The starting design is a nanobody of 115 residues, modelled against a SPOC domain-containing protein from Amniota.

Target sequence: MKDSERNHRTTEAEPKPLEEPKHETKKLKNLSEYAQTLQLGWNGLLVLKNSCFPTSMHILEGDQGVISSLLKDHTSGSKLTQLKIAQRLRLDQPKLDEVTRRIKQGSPNGYAVLLATQATPSGLGTEGMPTVEPGLQRRLLRNLVSYLKQKQALASGGSKGRDGTGMLYAFPPCDFSQQYLQSALRTLGKLEEEHMVIVIVRDTA

Starting nanobody: QLQLVESGGGLVQAGGSMRLSCAASRNIRLYRFGWHRQAPGKQRELVAKISVLVTHYADSVKGRFTISRDNTKNTVYLQMNSLKVEDTAVYYCAARRIGGKELYWGQGTQVTVSS

Here is the predicted structure of the unmutated complex.
């Protein structure tokens, strides 16, 4: 009955390690499990043309107020259930410099960085998965990531908030986005699961 | 468990310079860092912070203080120039794992600026 009692009798008859806090010795298997240890920032559907991608976004850094401000419907105040990422941008140094400049200009309260992973019904609790509207085809997040990798691109879209507008940038795995995932890489050993890093910045006017 | 050890504090004349160091027990690439200070009779206040791509400074130190890090030495620095008597305080290094909530503090180092 008391499985933890073995730690108090350190004998040589038990050569394997007996000191295991059960919840700490369980290894996180993948990036989606790692993401569950972070604060949830948003979940819903990323929308590109006629496709939608169920996505969970967990906070890596930046201001939670930007997330609340830019990811809520200005009129109703309710959480946006869809985020349109209609623009495909070349993933090159000028674009990276532009995003970096906007992060710096928005620091500390005007930007956020989030880890985007595939949303599943079991992970969403009471909010569940948003209803997919007619005319949209539900696809896996990995399909969006593969598309962007093939095009050597990132996706972007505008966001309208209470105090103006902002921009959302969705990065496939790349050197720029990996800067934010060093803790995840250390924890997991490798980042095989397809994912995105999301940068949200407020327009400065 | 992250441990932070500050050093480099001491007595300095107004107008002078000083560099504080914060040695970390874990890889600093995994963390975001800040320097805070607490003057006698006042609340602890943020002085500077450094994240993955950006730095931020309190208005009272902007242009005079610089936060930086050296990944090879696993150390974060605060370079303080043009010091004023008002900068007298205990300075604390703080860190938070990227994506995490828990904030770790060092023990602090005294900086005293004499006129």
């Amino acid at each position: 009955m008391k499985d933890s009692e073995r730690n108090h009798r350190t004998t040589e008859a038990e050569p394997k390690p007996l000191e295991e806090p059960k919840h700490e010795t369980k290894k996180l298997k993948n990036l989606s499990e790692y993401a569950q240890t972070l604060q949830l920032g948003w979940n819903g559907l990323l929308v590109l043309k006629n496709s939608c991608f169920p996505t969970s976004m967990h906070i890596l850094e930046g201001d939670q107020g930007v997330i609340s401000s830019l990811l809520k419907d200005h009129t109703s105040g309710s959480k946006l259930t869809q985020l349109k990422i209609a623009q495909r941008l070349r993933l090159d140094q000028p674009k990276l410099d532009e995003v970096t400049r906007r992060i710096k200009q928005g620091s500390p309260n005007g930007y956020a960085v989030l880890l985007a992973t595939q949303a599943t019904p079991s992970g969403l609790g009471t909010e569940g998965m948003p209803t997919v509207e007619p005319g949209l085809q539900r696809r896996l997040l990995r399909n969006l990531v593969s598309y962007l990798k093939q095009k050597q691109a990132l996706a972007s879209g505008g966001s309208k908030g209470r105090d103006g507008t902002g921009m959302l940038y969705a990065f496939p795995p790349c050197d720029f986005s990996q800067q934010y995932l060093q803790s995840a890489l250390r924890t997991l050993g490798k980042l095989e699961e397809e994912h995105m890093v999301i940068v949200i910045v407020r327009d400065t006017a | 468990q992250l441990q932070l050890v500050e050093s480099g504090g001491g007595l300095v004349q107004a107008g002078g310079s000083m560099r504080l160091s914060c040695a970390a027990s874990r890889n600093i690439r995994l963390y975001r860092f800040g320097w805070h200070r607490q003057a006698p009779g006042k609340q602890r206040e943020l002085v500077a912070k450094i994240s993955v791509l950006v730095t931020h400074y309190a208005d009272s130190v902007k242009g005079r203080f610089t936060i930086s890090r050296d990944n090879t030495k696993n150390t974060v620095y605060l370079q303080m120039n043009s010091l004023k008597v008002e900068d007298t305080a205990v300075y604390y290094c703080a860190a938070r794992r990227i994506g995490g909530k828990e904030l770790y503090w060092g023990q602090g180092t005294q900086v005293t600026v004499s006129s």

Numbering runs sequentially along each chain, without an antibody scheme. All structures and changes in binding here come from computation, not experiment.

The nanobody's CDR2 lays V52 and L53 against a target helix bearing F176, Q179 and Y180. Its V54 sits among target I103, K104, S107 and Y111, and its H56 rests on P108. Target E61 meets both S51 of CDR2 and R32 of CDR1, while L30, also in CDR1, lies against target Q182, S183 and R186. In CDR3, R97 reaches target S183 and T187, and G99 forms a backbone hydrogen bond with target L60. Each variant is compared with its parent, the best design so far.

## Variant 1: V54→T

V54→T in CDR2 scores far below the parent. Valine fits against target I103, K104, S107 and Y111, whereas the variant cannot be placed reliably. Threonine swaps a methyl for a hydroxyl, which may be poorly accommodated in this parent's pose.

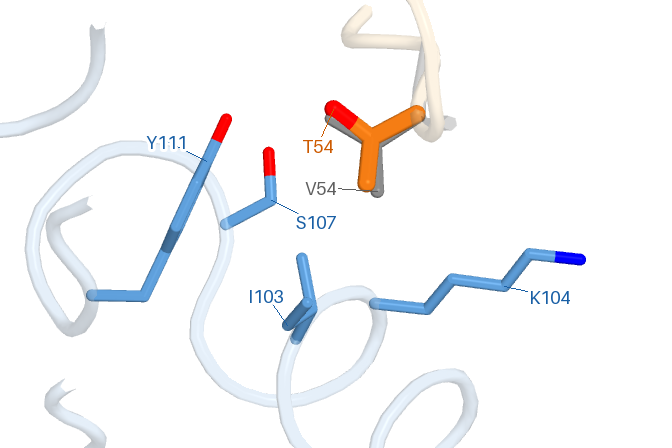
V54→T overlaid on the parent's pose, with the old side chain gray, the new one orange, and target I103, K104, S107 and Y111 blue. Only one of the repeated predictions is pictured each time, with dashes for its possible hydrogen bonds; the text goes by what most predictions agree on, which may be fewer bonds.

## Variant 2: R32→I

R32→I in CDR1 ranks worse. Arginine lies against target E61, and with isoleucine no dependable pose emerges. This parent may rely on a long, positive side chain beside the glutamate.

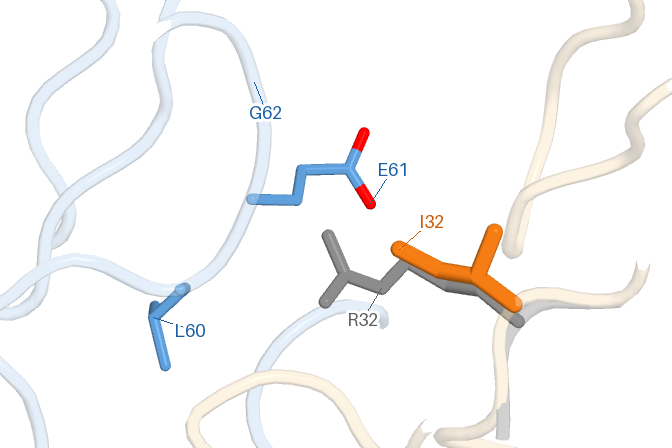
R32→I overlaid on the parent's pose, near target L60, E61 and G62.

## Variant 3: V54→Y

V54→Y is predicted to be very harmful. The model no longer settles on a placement. A plausible reason is that the space valine occupies between target I103 and Y111 is too small for an aromatic ring.

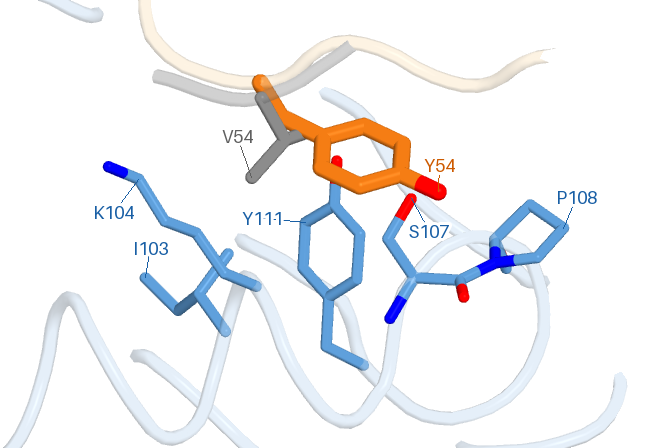
V54→Y overlaid on the parent's pose, among target I103, K104, S107, P108 and Y111.

## Variant 4: V52→L and V54→Q

Together, V52→L and V54→Q rank far worse. In the parent, V52 touches target Q179 and Y180, and V54 the patch around I103. Both replacements are longer and could crowd CDR2, but the pose is uncertain and neither edit can be singled out.

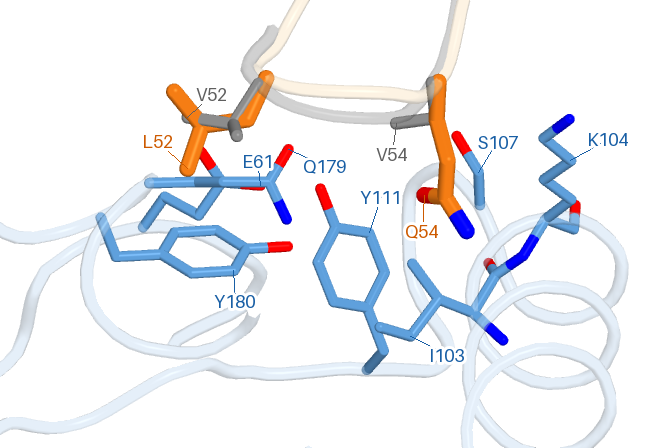
V52→L and V54→Q overlaid on the parent's pose, with target I103, Y111, Q179 and Y180.

## Variant 5: S51→G

With S51→G in CDR2, the design scores far above the parent. Serine's hydrogen bond to target E61 disappears, and glycine only grazes that residue. The nanobody shifts, however, so that the backbone of V52 bonds to E61 instead. Binder L46 and L53 gain contacts with P108 and Q179, respectively, while L30 leaves Q182 and R186, and V54 leaves S107. Removing the side chain probably lets the loop seat more comfortably. This variant becomes the parent.

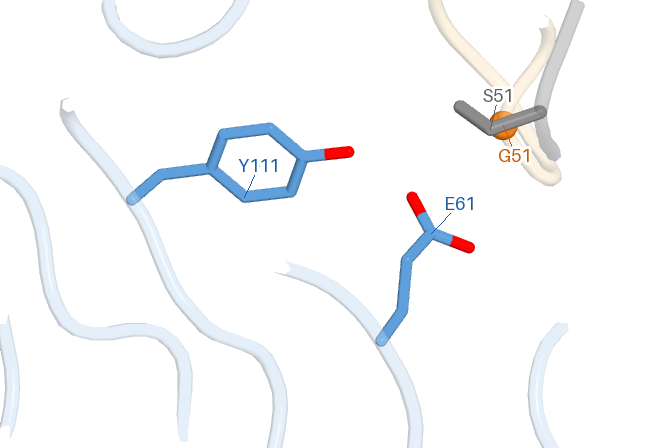
S51→G beside target E61 and Y111.

## Variant 6: R32→Y

R32→Y ranks far worse than the new parent. Arginine now forms a salt bridge with target E61, and the tyrosine variant has no trustworthy pose. The charge is gone, but the bulk of a rigid ring may be the greater problem.

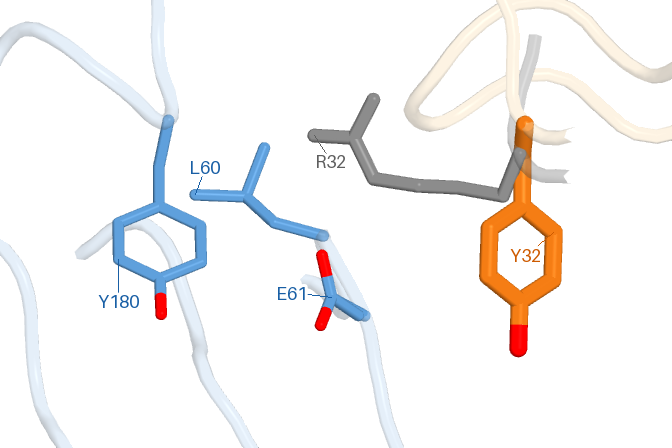
R32→Y near target L60, E61 and Y180.

## Variant 7: L30→A and R97→E

The pair L30→A and R97→E is predicted to be helpful. In this parent, L30 touches target S183 and R97 has no lasting partner. After a shift in pose, A30 fits against Q182 and S183, while E97 hydrogen-bonds to S183 and forms a salt bridge with target R186.

A smaller side chain and a complementary charge both seem suited to this helix, though their contributions cannot be separated. The gain comes even though binder R32 loses its salt bridge and binder R26 approaches the similarly charged R186. Both edits are carried forward.

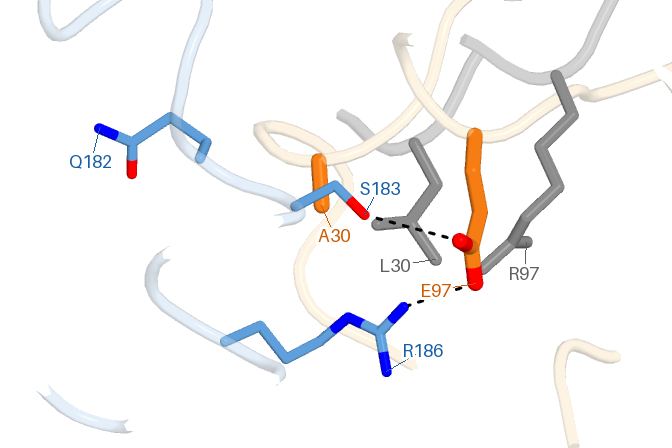
L30→A and R97→E facing target Q182, S183 and R186.

## Variant 8: A30→L and E102→N

Combining A30→L with E102→N in CDR3 scores far below the parent. Leucine keeps contact with target Q182, reaches R186 and makes a backbone hydrogen bond to S183, but the pose moves and binder E97 loses its salt bridge. Position 102 has no stable target contact either way, so leucine is the likelier cause, though it is not isolated here.

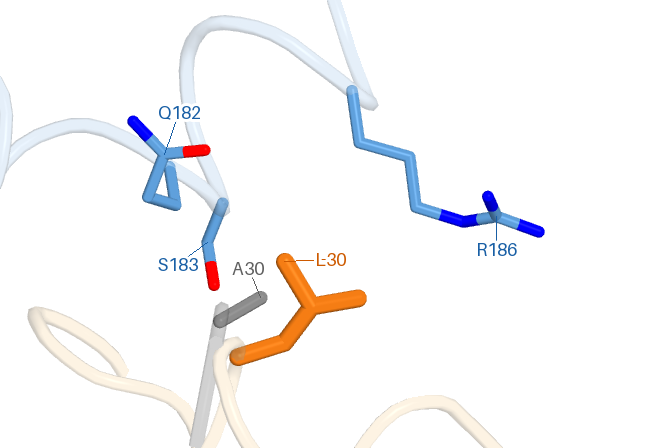
A30→L against target Q182, S183 and R186.

## Variant 9: A30→Y

On its own, A30→Y is predicted to be very harmful. Tyrosine makes the same contacts as leucine did, and again the nanobody shifts. Binder R29 comes away from target Q182, and I98 from L60, despite gains elsewhere. Bulk at position 30 appears to displace other parts of the interface.

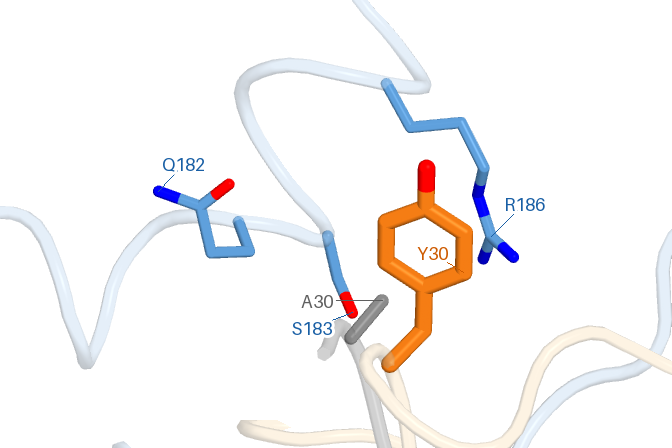
A30→Y against target Q182, S183 and R186.

## Variant 10: R29→A and R32→I

R29→A with R32→I is predicted to be harmless, ranking about level with the parent. Position 29 still touches target Q182, and position 32 still touches E61. Neither arginine seems essential in this setting, although R32→I alone hurt the starting design. The parent is retained.

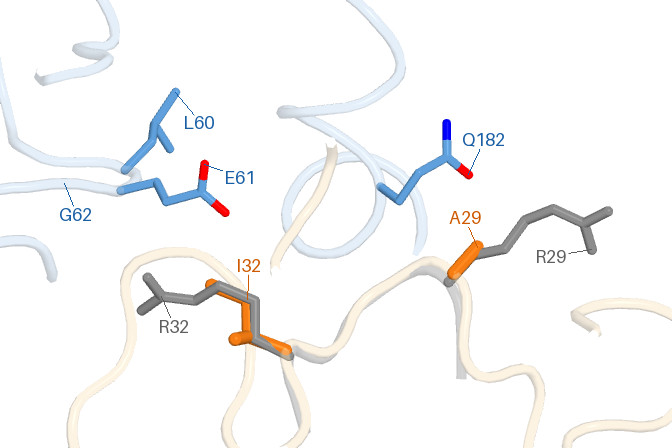
R29→A and R32→I with target L60, E61, G62 and Q182.

## Variant 11: R26→W and H56→A

The variant carrying R26→W in CDR1 and H56→A in CDR2 ranks far worse. Tryptophan removes the like charge near target R186 but hardly reaches that residue, and position 56 only brushes P108 before and after. The pose shifts, bringing binder E102 and W105 to target K16 and P15. These contacts do not explain the drop.

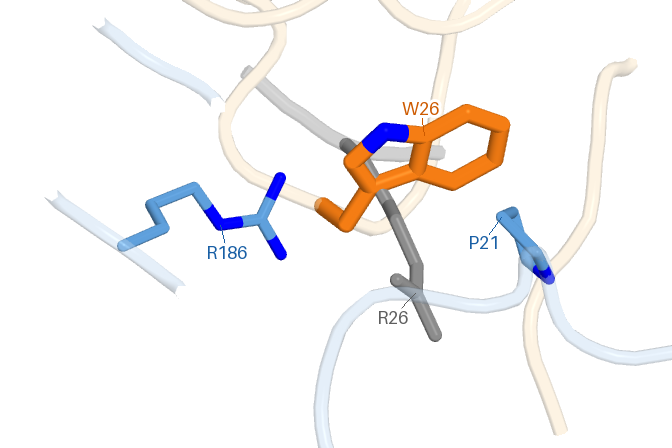
R26→W near target P21 and R186.

## Variant 12: L53→Q

L53→Q in CDR2 scores below the parent. Leucine nestles against target T100, F176 and Y180. In a shifted pose, glutamine keeps Y180 and hydrogen-bonds to Q179, but gives up T100 and F176. The polar bond apparently does not repay the lost hydrophobic packing.

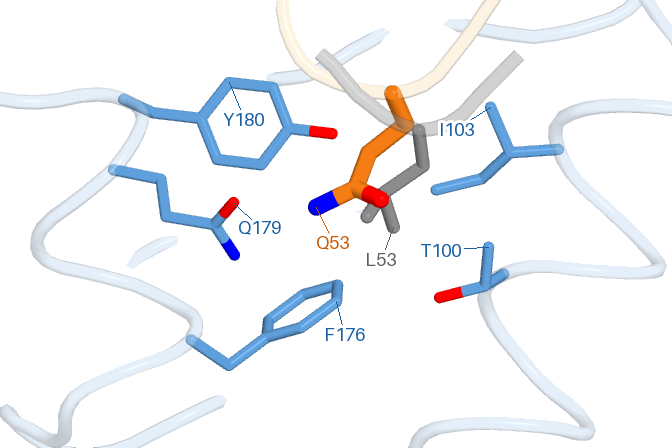
L53→Q among target T100, I103, F176, Q179 and Y180.

## Variant 13: R32→L and V54→T

R32→L and V54→T together rank better. Leucine preserves the contact with target E61. Threonine keeps I103 and S107, loses K104, and both touches and hydrogen-bonds to Y111, while binder H56 settles onto P108.

V54→T was very harmful in the starting design, so the intervening edits may have positioned its hydroxyl to find a partner, or L32 may be needed alongside it. Neither edit can take sole credit, and both enter the parent.

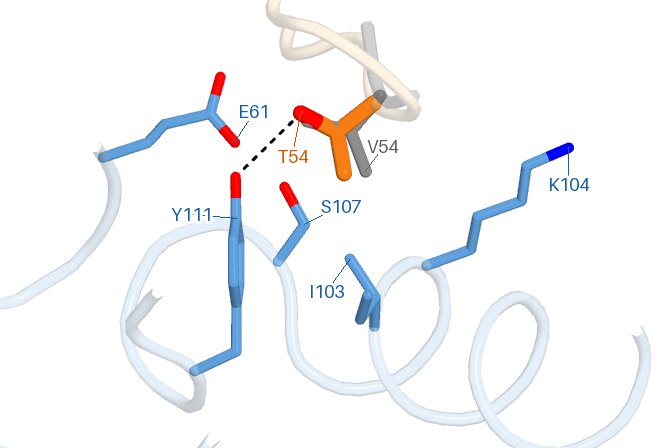
V54→T with target E61, I103, K104, S107 and Y111.

## Variant 14: L32→R and I98→Q

L32→R plus I98→Q in CDR3 is predicted to be harmful. Either residue at position 32 contacts target E61. Isoleucine 98 lies against target L60 and Y180, whereas glutamine leaves L60 and hydrogen-bonds to the backbone of Q179, Q182 and S183. Binder L53 also loses Y180. Weaker nonpolar packing may be responsible, but the returning arginine could contribute.

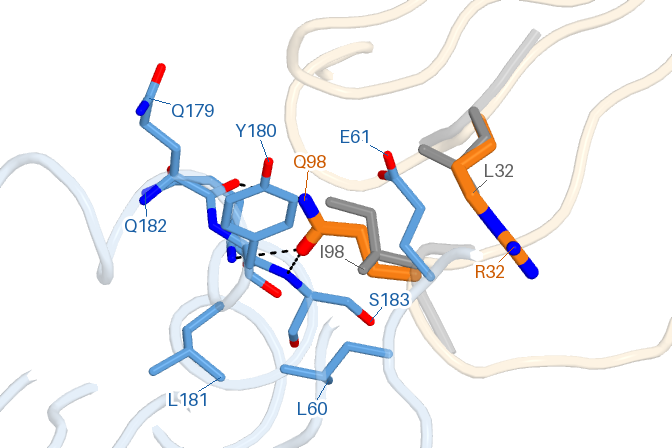
L32→R and I98→Q with target L60, E61 and the stretch from Q179 to S183.

## Variant 15: L32→Y and L53→I

With L32→Y and L53→I, the design scores far below the parent. Tyrosine adds hydrogen bonds to target E61 and the L60 backbone, while position 53 moves from F176 and Y180 to T100 and I103. Binder V52 loses its backbone bond to E61, T54 leaves I103, and H56 leaves P108. Either the ring or isoleucine's different branching could be unseating CDR2.

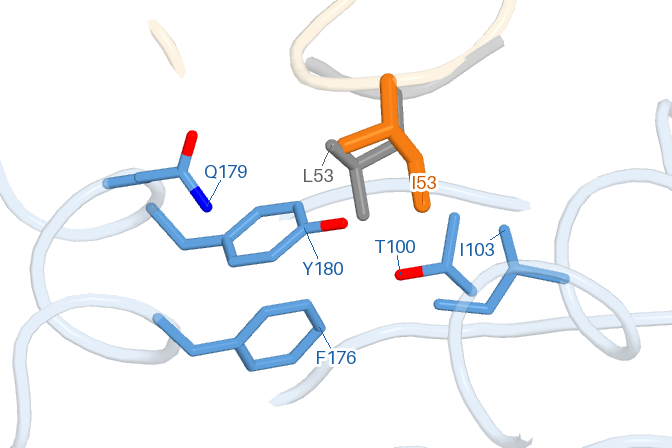
L53→I among target T100, I103, F176, Q179 and Y180.

## The best design and what the target favors

Variant 13 is the best overall and ranks far better than the start. It carries L30→A, R32→L, S51→G, V54→T and R97→E, and its interface is predicted with confidence.

Final nanobody: QLQLVESGGGLVQAGGSMRLSCAASRNIRAYLFGWHRQAPGKQRELVAKIGVLTTHYADSVKGRFTISRDNTKNTVYLQMNSLKVEDTAVYYCAAREIGGKELYWGQGTQVTVSS

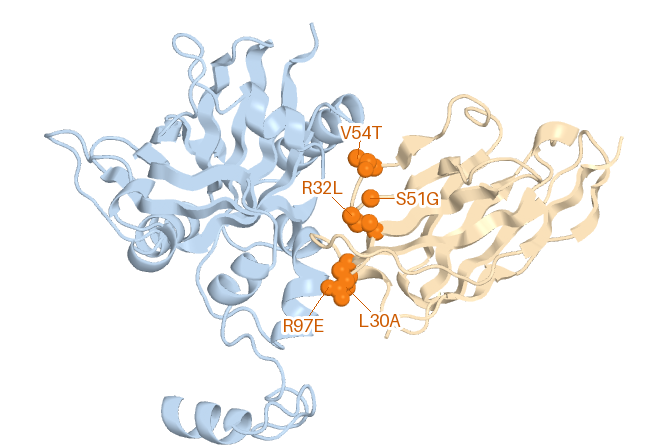
The whole final complex, with the target pale blue, the binder pale orange and side chains that differ from the start as orange spheres.

The predictions favor a compact CDR2, with glycine at binder position 51 and the V52 backbone bonded to target E61. Leucine at 53 covers target F176 and Y180. Position 54 suits a small branched residue, with threonine beside target Y111 favored only alongside the other retained edits.

Around target Q182, S183 and R186, the preferred combination is alanine at binder position 30 and glutamate at 97. Binder I98 and the G99 backbone hold target L60, and once the rest is seated, an aliphatic residue at 32 suffices beside E61.

The predictions argue against bulk at binder positions 30 and 54, tyrosine at 32, and glutamine in place of the nonpolar residue at 53 or, less certainly, 98. On this surface, new hydrogen bonds appear to be a poor trade for established hydrophobic packing.